# A minibinder against a Burkholderiaceae response regulator receiver protein

The target was a response regulator receiver protein from Burkholderiaceae.

Target sequence: MTADQSGMPLKCTIWTKRKRVGPCVPRILVVDDYADTADAISMVLALDGFDAQVAYRGNAAVDAVARWQPQVVLLDICMPDMSGLEVAVRLREIESTSETVLIAHSALATEADLARAKGSGFDAFCAKPTDAMKLGPLLRHFTVLVEP

Starting design: MSRRSRREIERLLRQMERLVRLAERYLREYRRTGSAEVVYGFLPEGDPGIPARIRRMMEDPDFRRHPRAVEAAKRLLALYYIFKEARHRHKRAQ

Predicted starting complex, target first:
Amino acid sequence: MTADQSGMPLKCTIWTKRKRVGPCVPRILVVDDYADTADAISMVLALDGFDAQVAYRGNAAVDAVARWQPQVVLLDICMPDMSGLEVAVRLREIESTSETVLIAHSALATEADLARAKGSGFDAFCAKPTDAMKLGPLLRHFTVLVEP
Amino acid sequence: MSRRSRREIERLLRQMERLVRLAERYLREYRRTGSAEVVYGFLPEGDPGIPARIRRMMEDPDFRRHPRAVEAAKRLLALYYIFKEARHRHKRAQ
Repeated sequence: MTADQSGMPLKCTIWTKRKRVGPCVPRILVVDDYADTADAISMVLALDGFDAQVAYRGNAAVDAVARWQPQVVLLDICMPDMSGLEVAVRLREIESTSETVLIAHSALATEADLARAKGSGFDAFCAKPTDAMKLGPLLRHFTVLVEP
Repeated sequence: MSRRSRREIERLLRQMERLVRLAERYLREYRRTGSAEVVYGFLPEGDPGIPARIRRMMEDPDFRRHPRAVEAAKRLLALYYIFKEARHRHKRAQ
């Protein structure tokens, strides 16, 4: 049961101190097989000062991370074909992507779900539905800007 | 497009903010009841889509630079996502 009270902080658990040094406009990849979700979140992030792109499937997400090198990936766990857990494991196994910040994004948020996400290499977990207005501070927590 | 007056921008902004308040009322009702009818009641039939309309509006630099407009647009998109996700979840549960 998800308790989401008006005015409360984002319902996210942070597990690591990982930070990514990046440009003034951090690159965020939003991965969700439900295009309406991915598109809406990416537009909020774009208006909030991020460079946001989308991927709608797990294999596309792995390819996008490798080529685009986002600082942070907001990654839906429950996807057909390749789950977000599998995506995370693959990204941690590839040297060029192993330090990417991975935030799990899932409608299923039992203790077992959190444990599996943590064990797959995620840095944080956000339960769906997420108040996209509050994602900015979370993403900035994980990013460090290069001094001009 | 780029010739919008300050009064026209304020009018559009107030319309957006009224829609935000309406959507927030529906969300409170949905959280109280869990009813699929509330979710479907917010998304009017025939609406071509809130994200596309917001994207077009924010192409206007006067609108994009307006802090209240940016906040209203972000809030509308966030609320839209919440309702689309809820609707998707109800379809999966059937």

Every structure and outcome described here was predicted by computation, and none rests on a binding measurement.

## Along the binder's helix 5

The first trial, H88→E, ranked worse than the starting design. H88, in the binder's helix 5, had rested against Y34 in a target loop, and with glutamate in its place the complex could not be modelled reliably. A histidine ring offers a flat surface to a tyrosine, whereas glutamate replaces that surface with a negative charge. The charge may also have been unwelcome so near the target's acidic D32 and D36.

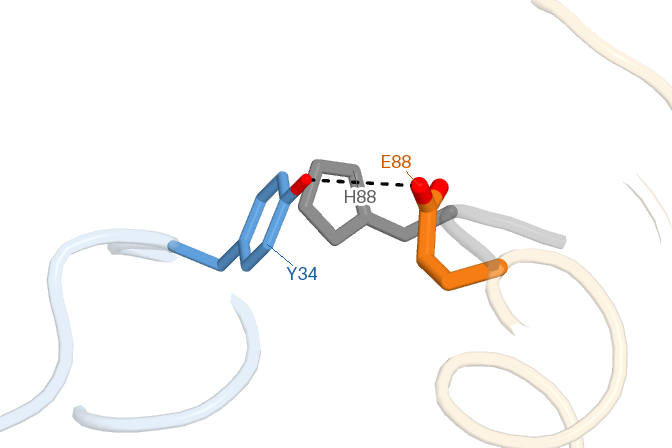
H88→E beside the target's Y34, with the old side chain in gray, the new one in orange and target residues in blue, as in all the close-ups. Each close-up shows one of several predicted models, with close polar atoms joined by dashes; the discussion ignores those that don't recur across predictions.

In trial 2, E85→N was predicted to be deleterious. One turn back along the same helix, E85 had formed a hydrogen bond with the target's T37 and a salt bridge with its K128, although it also lay close to the like charge of the target's D32. The asparagine variant had no dependable placement on the target. Asparagine is uncharged, shorter by a methylene group and less comfortable in a helix, and this trial alone could not separate those effects.

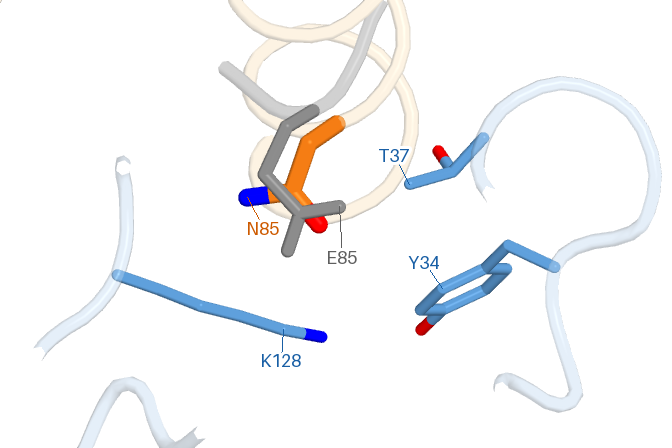
E85→N with the target's Y34, T37 and K128.

L77→K, in trial 3, also ranked worse. L77, near the middle of helix 5, had lain against M43 and V44 on a target helix, and the lysine left the binding mode uncertain. The likely cause was the cost of bringing a charged amino group, which needs water or a polar partner, onto a hydrocarbon-rich surface.

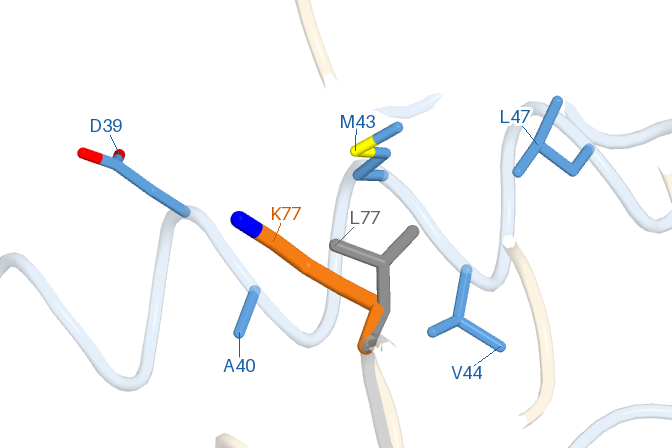
L77→K with the target's D39, A40, M43, V44 and L47.

Trial 4 tested E85→Q, which was predicted to be neutral and was not kept. Glutamine gave up the salt bridge to the target's K128 and the hydrogen bond to its T37, but it still leaned on K128 and also touched the neighbouring P129. Elsewhere, the binder's I54 met the target's M43. Removing the charge also ended the repulsion from the target's D32, which may have offset the lost bonds. Since glutamine was tolerated and asparagine was not, length or helix preference seemed to matter more here than charge.

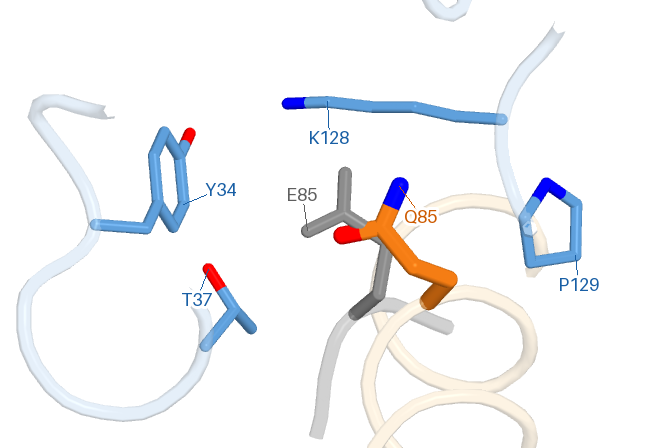
E85→Q with the target's Y34, T37, K128 and P129.

With E71→P in trial 5, the design ranked worse. E71, early in helix 5, had only grazed the target's M133, yet the proline variant could not be positioned with any certainty. So slight a contact hardly accounted for the result. More plausibly, proline, with its rigid ring and missing backbone amide hydrogen, disturbed the helix that carried most of the interface.

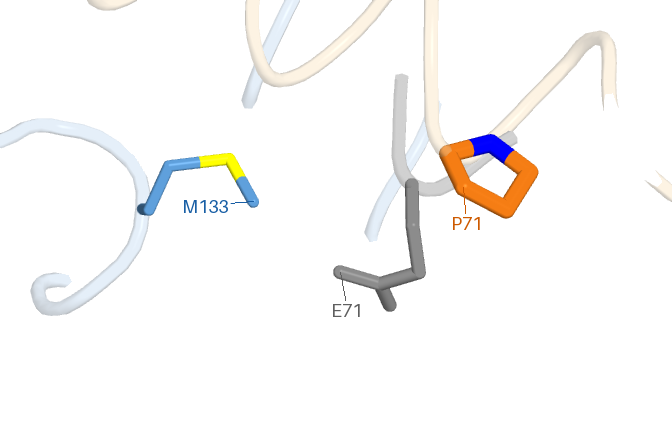
E71→P near the target's M133.

## Helices 1 and 4 of the binder

Trial 6 made the substitution I9→L, which ranked better and gave a new working design. Neither isoleucine nor leucine at this position in helix 1 kept up any contact with the target. New contacts appeared elsewhere, between the binder's R31 and the target's M8 and between the binder's I54 and the target's M43, but they did not clearly explain the gain. Leucine generally suits a helix better than the β-branched isoleucine, so the benefit may have come through the binder's own fold.

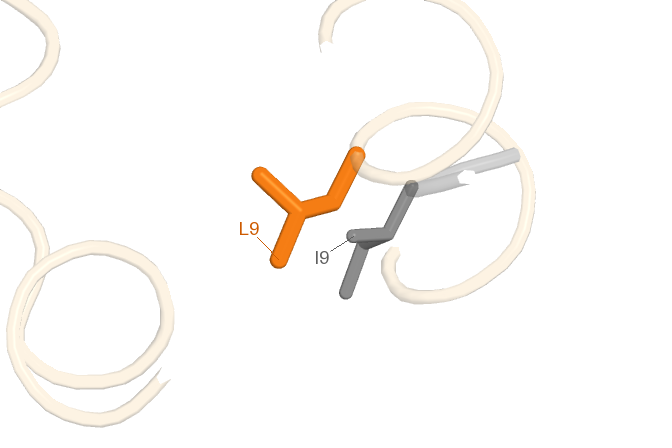
I9→L, with no target residue near enough to be drawn.

R64→W ranked far better in trial 7 and joined L9 in the working design. R64, in helix 4, had made no lasting contact with the target, whereas the tryptophan settled against the target's L47. That leucine was already met by the binder's M58 and K74, and a broad indole ring probably shielded more of it from water. The contact between the binder's A78 and the target's A132 disappeared, evidently at a cost small beside the gain.

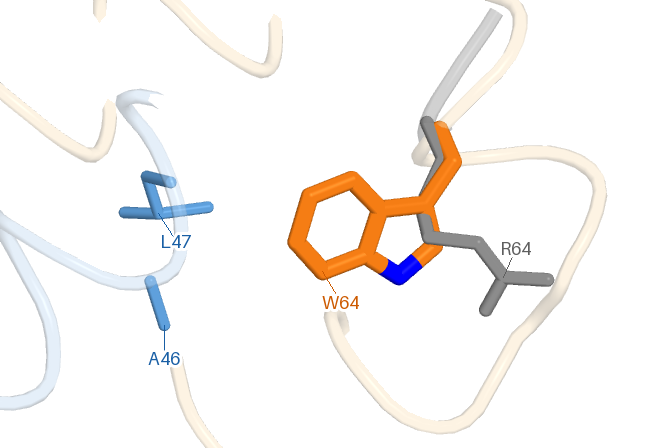
R64→W beside the target's A46 and L47.

In trial 8, E24→K left the ranking essentially unchanged, and the glutamate stayed. Neither side chain at this helix 1 position engaged the target in any sustained way. Both are long, polar and at home in a helix, so even a reversal of charge could plausibly pass unnoticed without a partner across the interface.

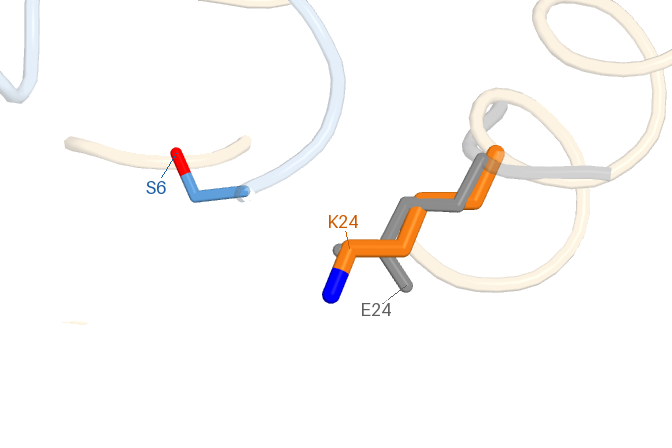
E24→K with the target's S6.

## The target helix from D36 to D48

Trial 9, K74→Y, ranked far worse than the working design. K74, in helix 5, had used both parts of its side chain: the aliphatic stem lay among the target's V44, L47 and M133, and the amino group formed a salt bridge with the target's D48. No credible arrangement of the complex emerged with tyrosine. A stiff, uncharged ring could not supply the ion pair and may have fitted poorly where a flexible chain had passed. An aromatic residue was therefore not helpful everywhere around the target's L47.

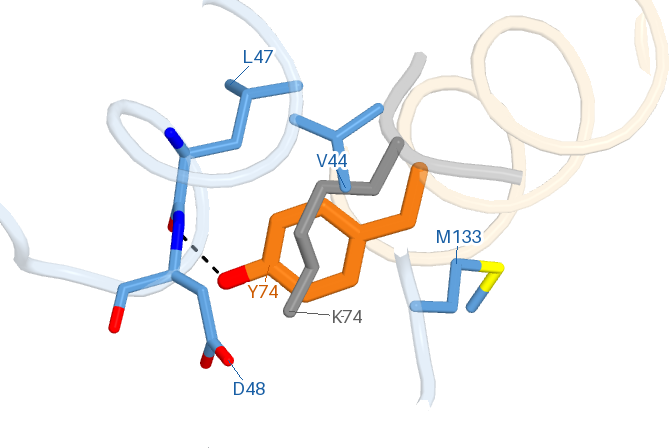
K74→Y among the target's V44, L47, D48 and M133.

L77→Q was predicted to be strongly deleterious in trial 10. As with lysine earlier, replacing the leucine that covered the target's M43 and V44 left no trustworthy model of the bound state. Glutamine carries no charge, so charge alone could not explain both outcomes. What the two substitutions shared was a polar end in place of a branched hydrocarbon, which suggested that this site needed a nonpolar side chain.

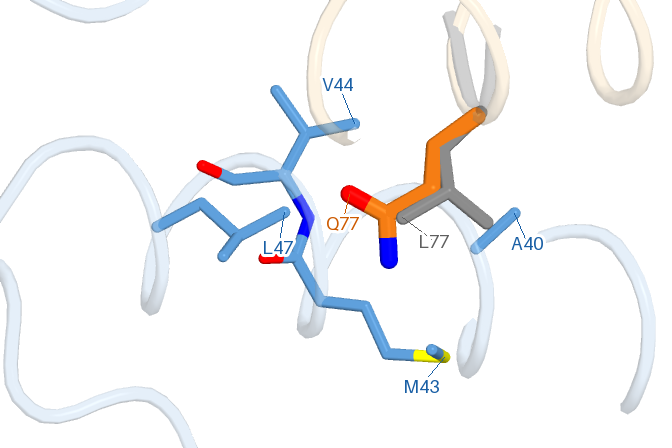
L77→Q, with the variant overlaid on the earlier design's pose, beside the target's A40, M43, V44 and L47.

In trial 11, K84→F was predicted to be beneficial, and it was carried forward with L9 and W64. K84, in helix 5, had lain against the target's D36 and formed a salt bridge with it. Phenylalanine kept the contact with D36, extended it to the target's A40, and was accompanied by a backbone hydrogen bond to the target's Y34. The aspartate still had a partner, because the binder's R87 took over the salt bridge.

The rest of the interface adjusted as well. The binder's M58 gained contact with the target's M43, and its Y81 with the target's A132. Meanwhile the binder's L77 drew away from the target's V44, and its R31 lost a hydrogen bond to the backbone of the target's G7. A reasonable reading was that the ring covered the small, nonpolar alanine while a neighbour assumed the electrostatic role, a handover that had no evident counterpart at binder position 74.

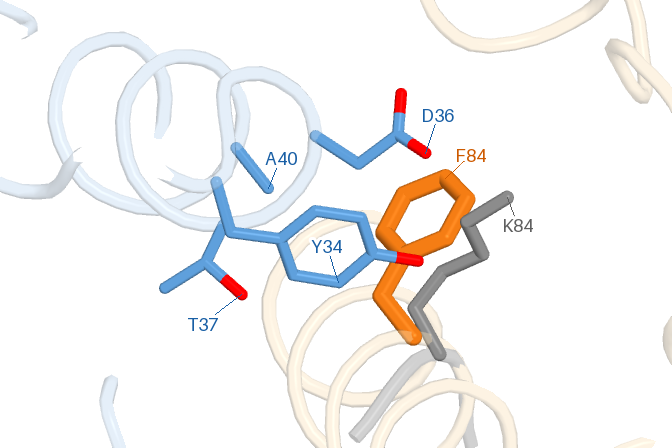
K84→F with the target's Y34, D36, T37 and A40.

## Around the target's M43, M133 and L47

R55→M, in trial 12, ranked about level with the working design and was not adopted. Arginine at this helix 3 position had lain against the target's M43, and methionine did the same. The contact probably relied on the long aliphatic portion common to both, with little contribution from the charged tip.

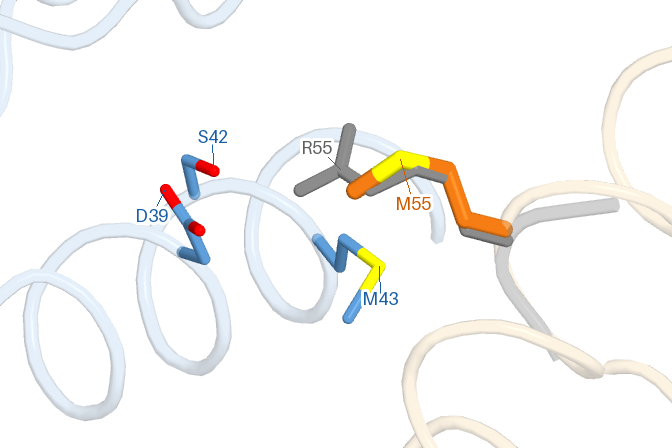
R55→M with the target's D39, S42 and M43.

Trial 13, E71→R, was predicted to be neutral, so E71 remained. The glutamate's faint touch on the target's M133 vanished, the arginine found no regular partner, and the binder's R75 also lost contact with that methionine. Tolerance of the opposite charge supported the earlier inference that proline had acted on the backbone at this position.

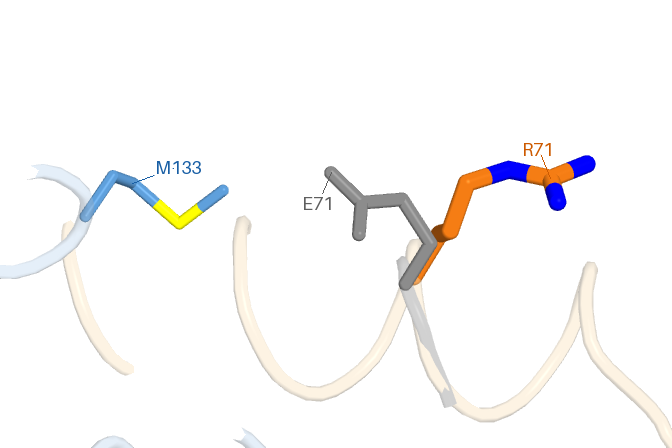
E71→R near the target's M133.

K74→R made no appreciable difference to the ranking in trial 14, and lysine was retained. Arginine preserved the salt bridge with the target's D48 and the contacts with its L47 and M133. It lost touch with the target's V44 but added a hydrogen bond to the backbone of M133. Set beside the tyrosine result, this suggested that the site called for a long, flexible cation and accepted either one.

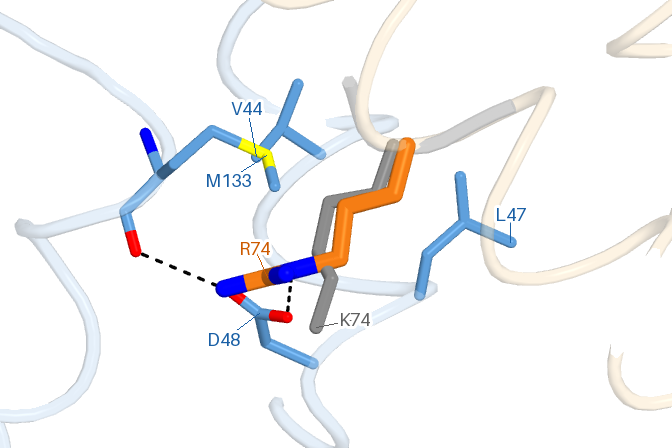
K74→R among the target's V44, L47, D48 and M133.

For V70→M, in trial 15, the prediction was neutral, and the working design stood. Both valine and methionine at this helix 5 position touched the target's L47. The longer side chain found no additional partner, so it apparently just exchanged one adequate hydrophobic contact for another.

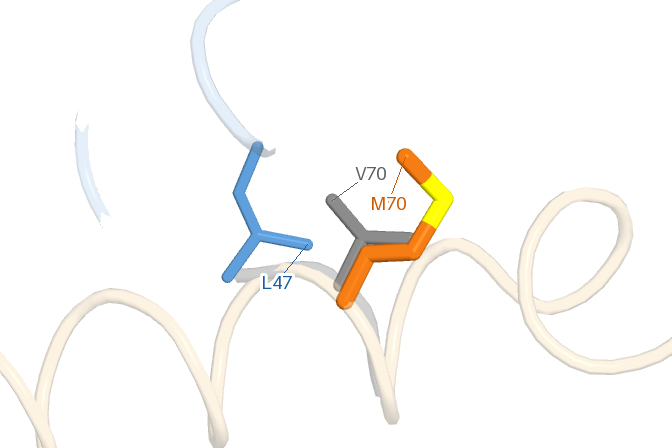
V70→M beside the target's L47.

## The interface as a whole

The best design overall carried I9→L + R64→W + K84→F. It ranked far better than the starting design, and its interface was predicted with confidence.

Final design: MSRRSRRELERLLRQMERLVRLAERYLREYRRTGSAEVVYGFLPEGDPGIPARIRRMMEDPDFWRHPRAVEAAKRLLALYYIFFEARHRHKRAQ

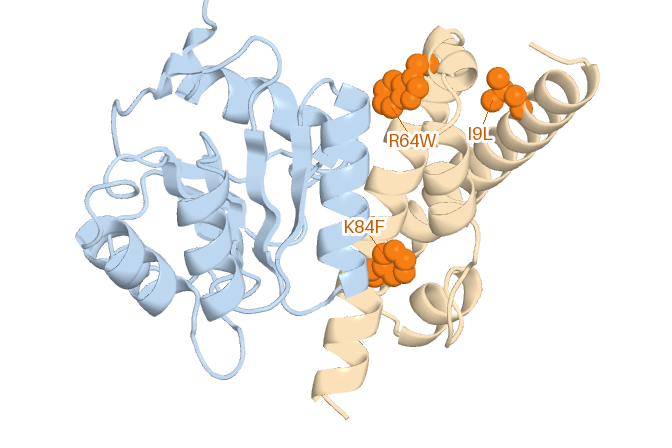
The whole final complex, with the target in pale blue, the binder in pale orange and the side chains that differ from the start as orange spheres.

The predictions favored a binder that covered the target's hydrophobic M43, V44 and L47 while keeping partners for the acidic D36 and D48 on either side. On the binder, this meant leucine at 77 and tryptophan at 64, with M58, F63 and V70 also surrounding the target's L47. Binder position 74 called for lysine or arginine facing the target's D48. At the other end, phenylalanine was preferred at 84, with R87 pairing with the target's D36. Binder position 85 accepted glutamate or glutamine against the target's K128, and histidine was preferred to glutamate at 88, beside the target's Y34.

The binder's Y81 sat centrally, hydrogen-bonded to the target's H105 and the backbone of its T130, but it was never varied, so its importance was inferred from structure alone. Binder positions 24, 55, 70 and 71 allowed some latitude, and leucine was favored at 9 despite lying away from the target. The changes to avoid in the binder, by these predictions, were polar or charged side chains at 77, tyrosine at 74, the shorter asparagine at 85, an acid at 88 and proline at 71.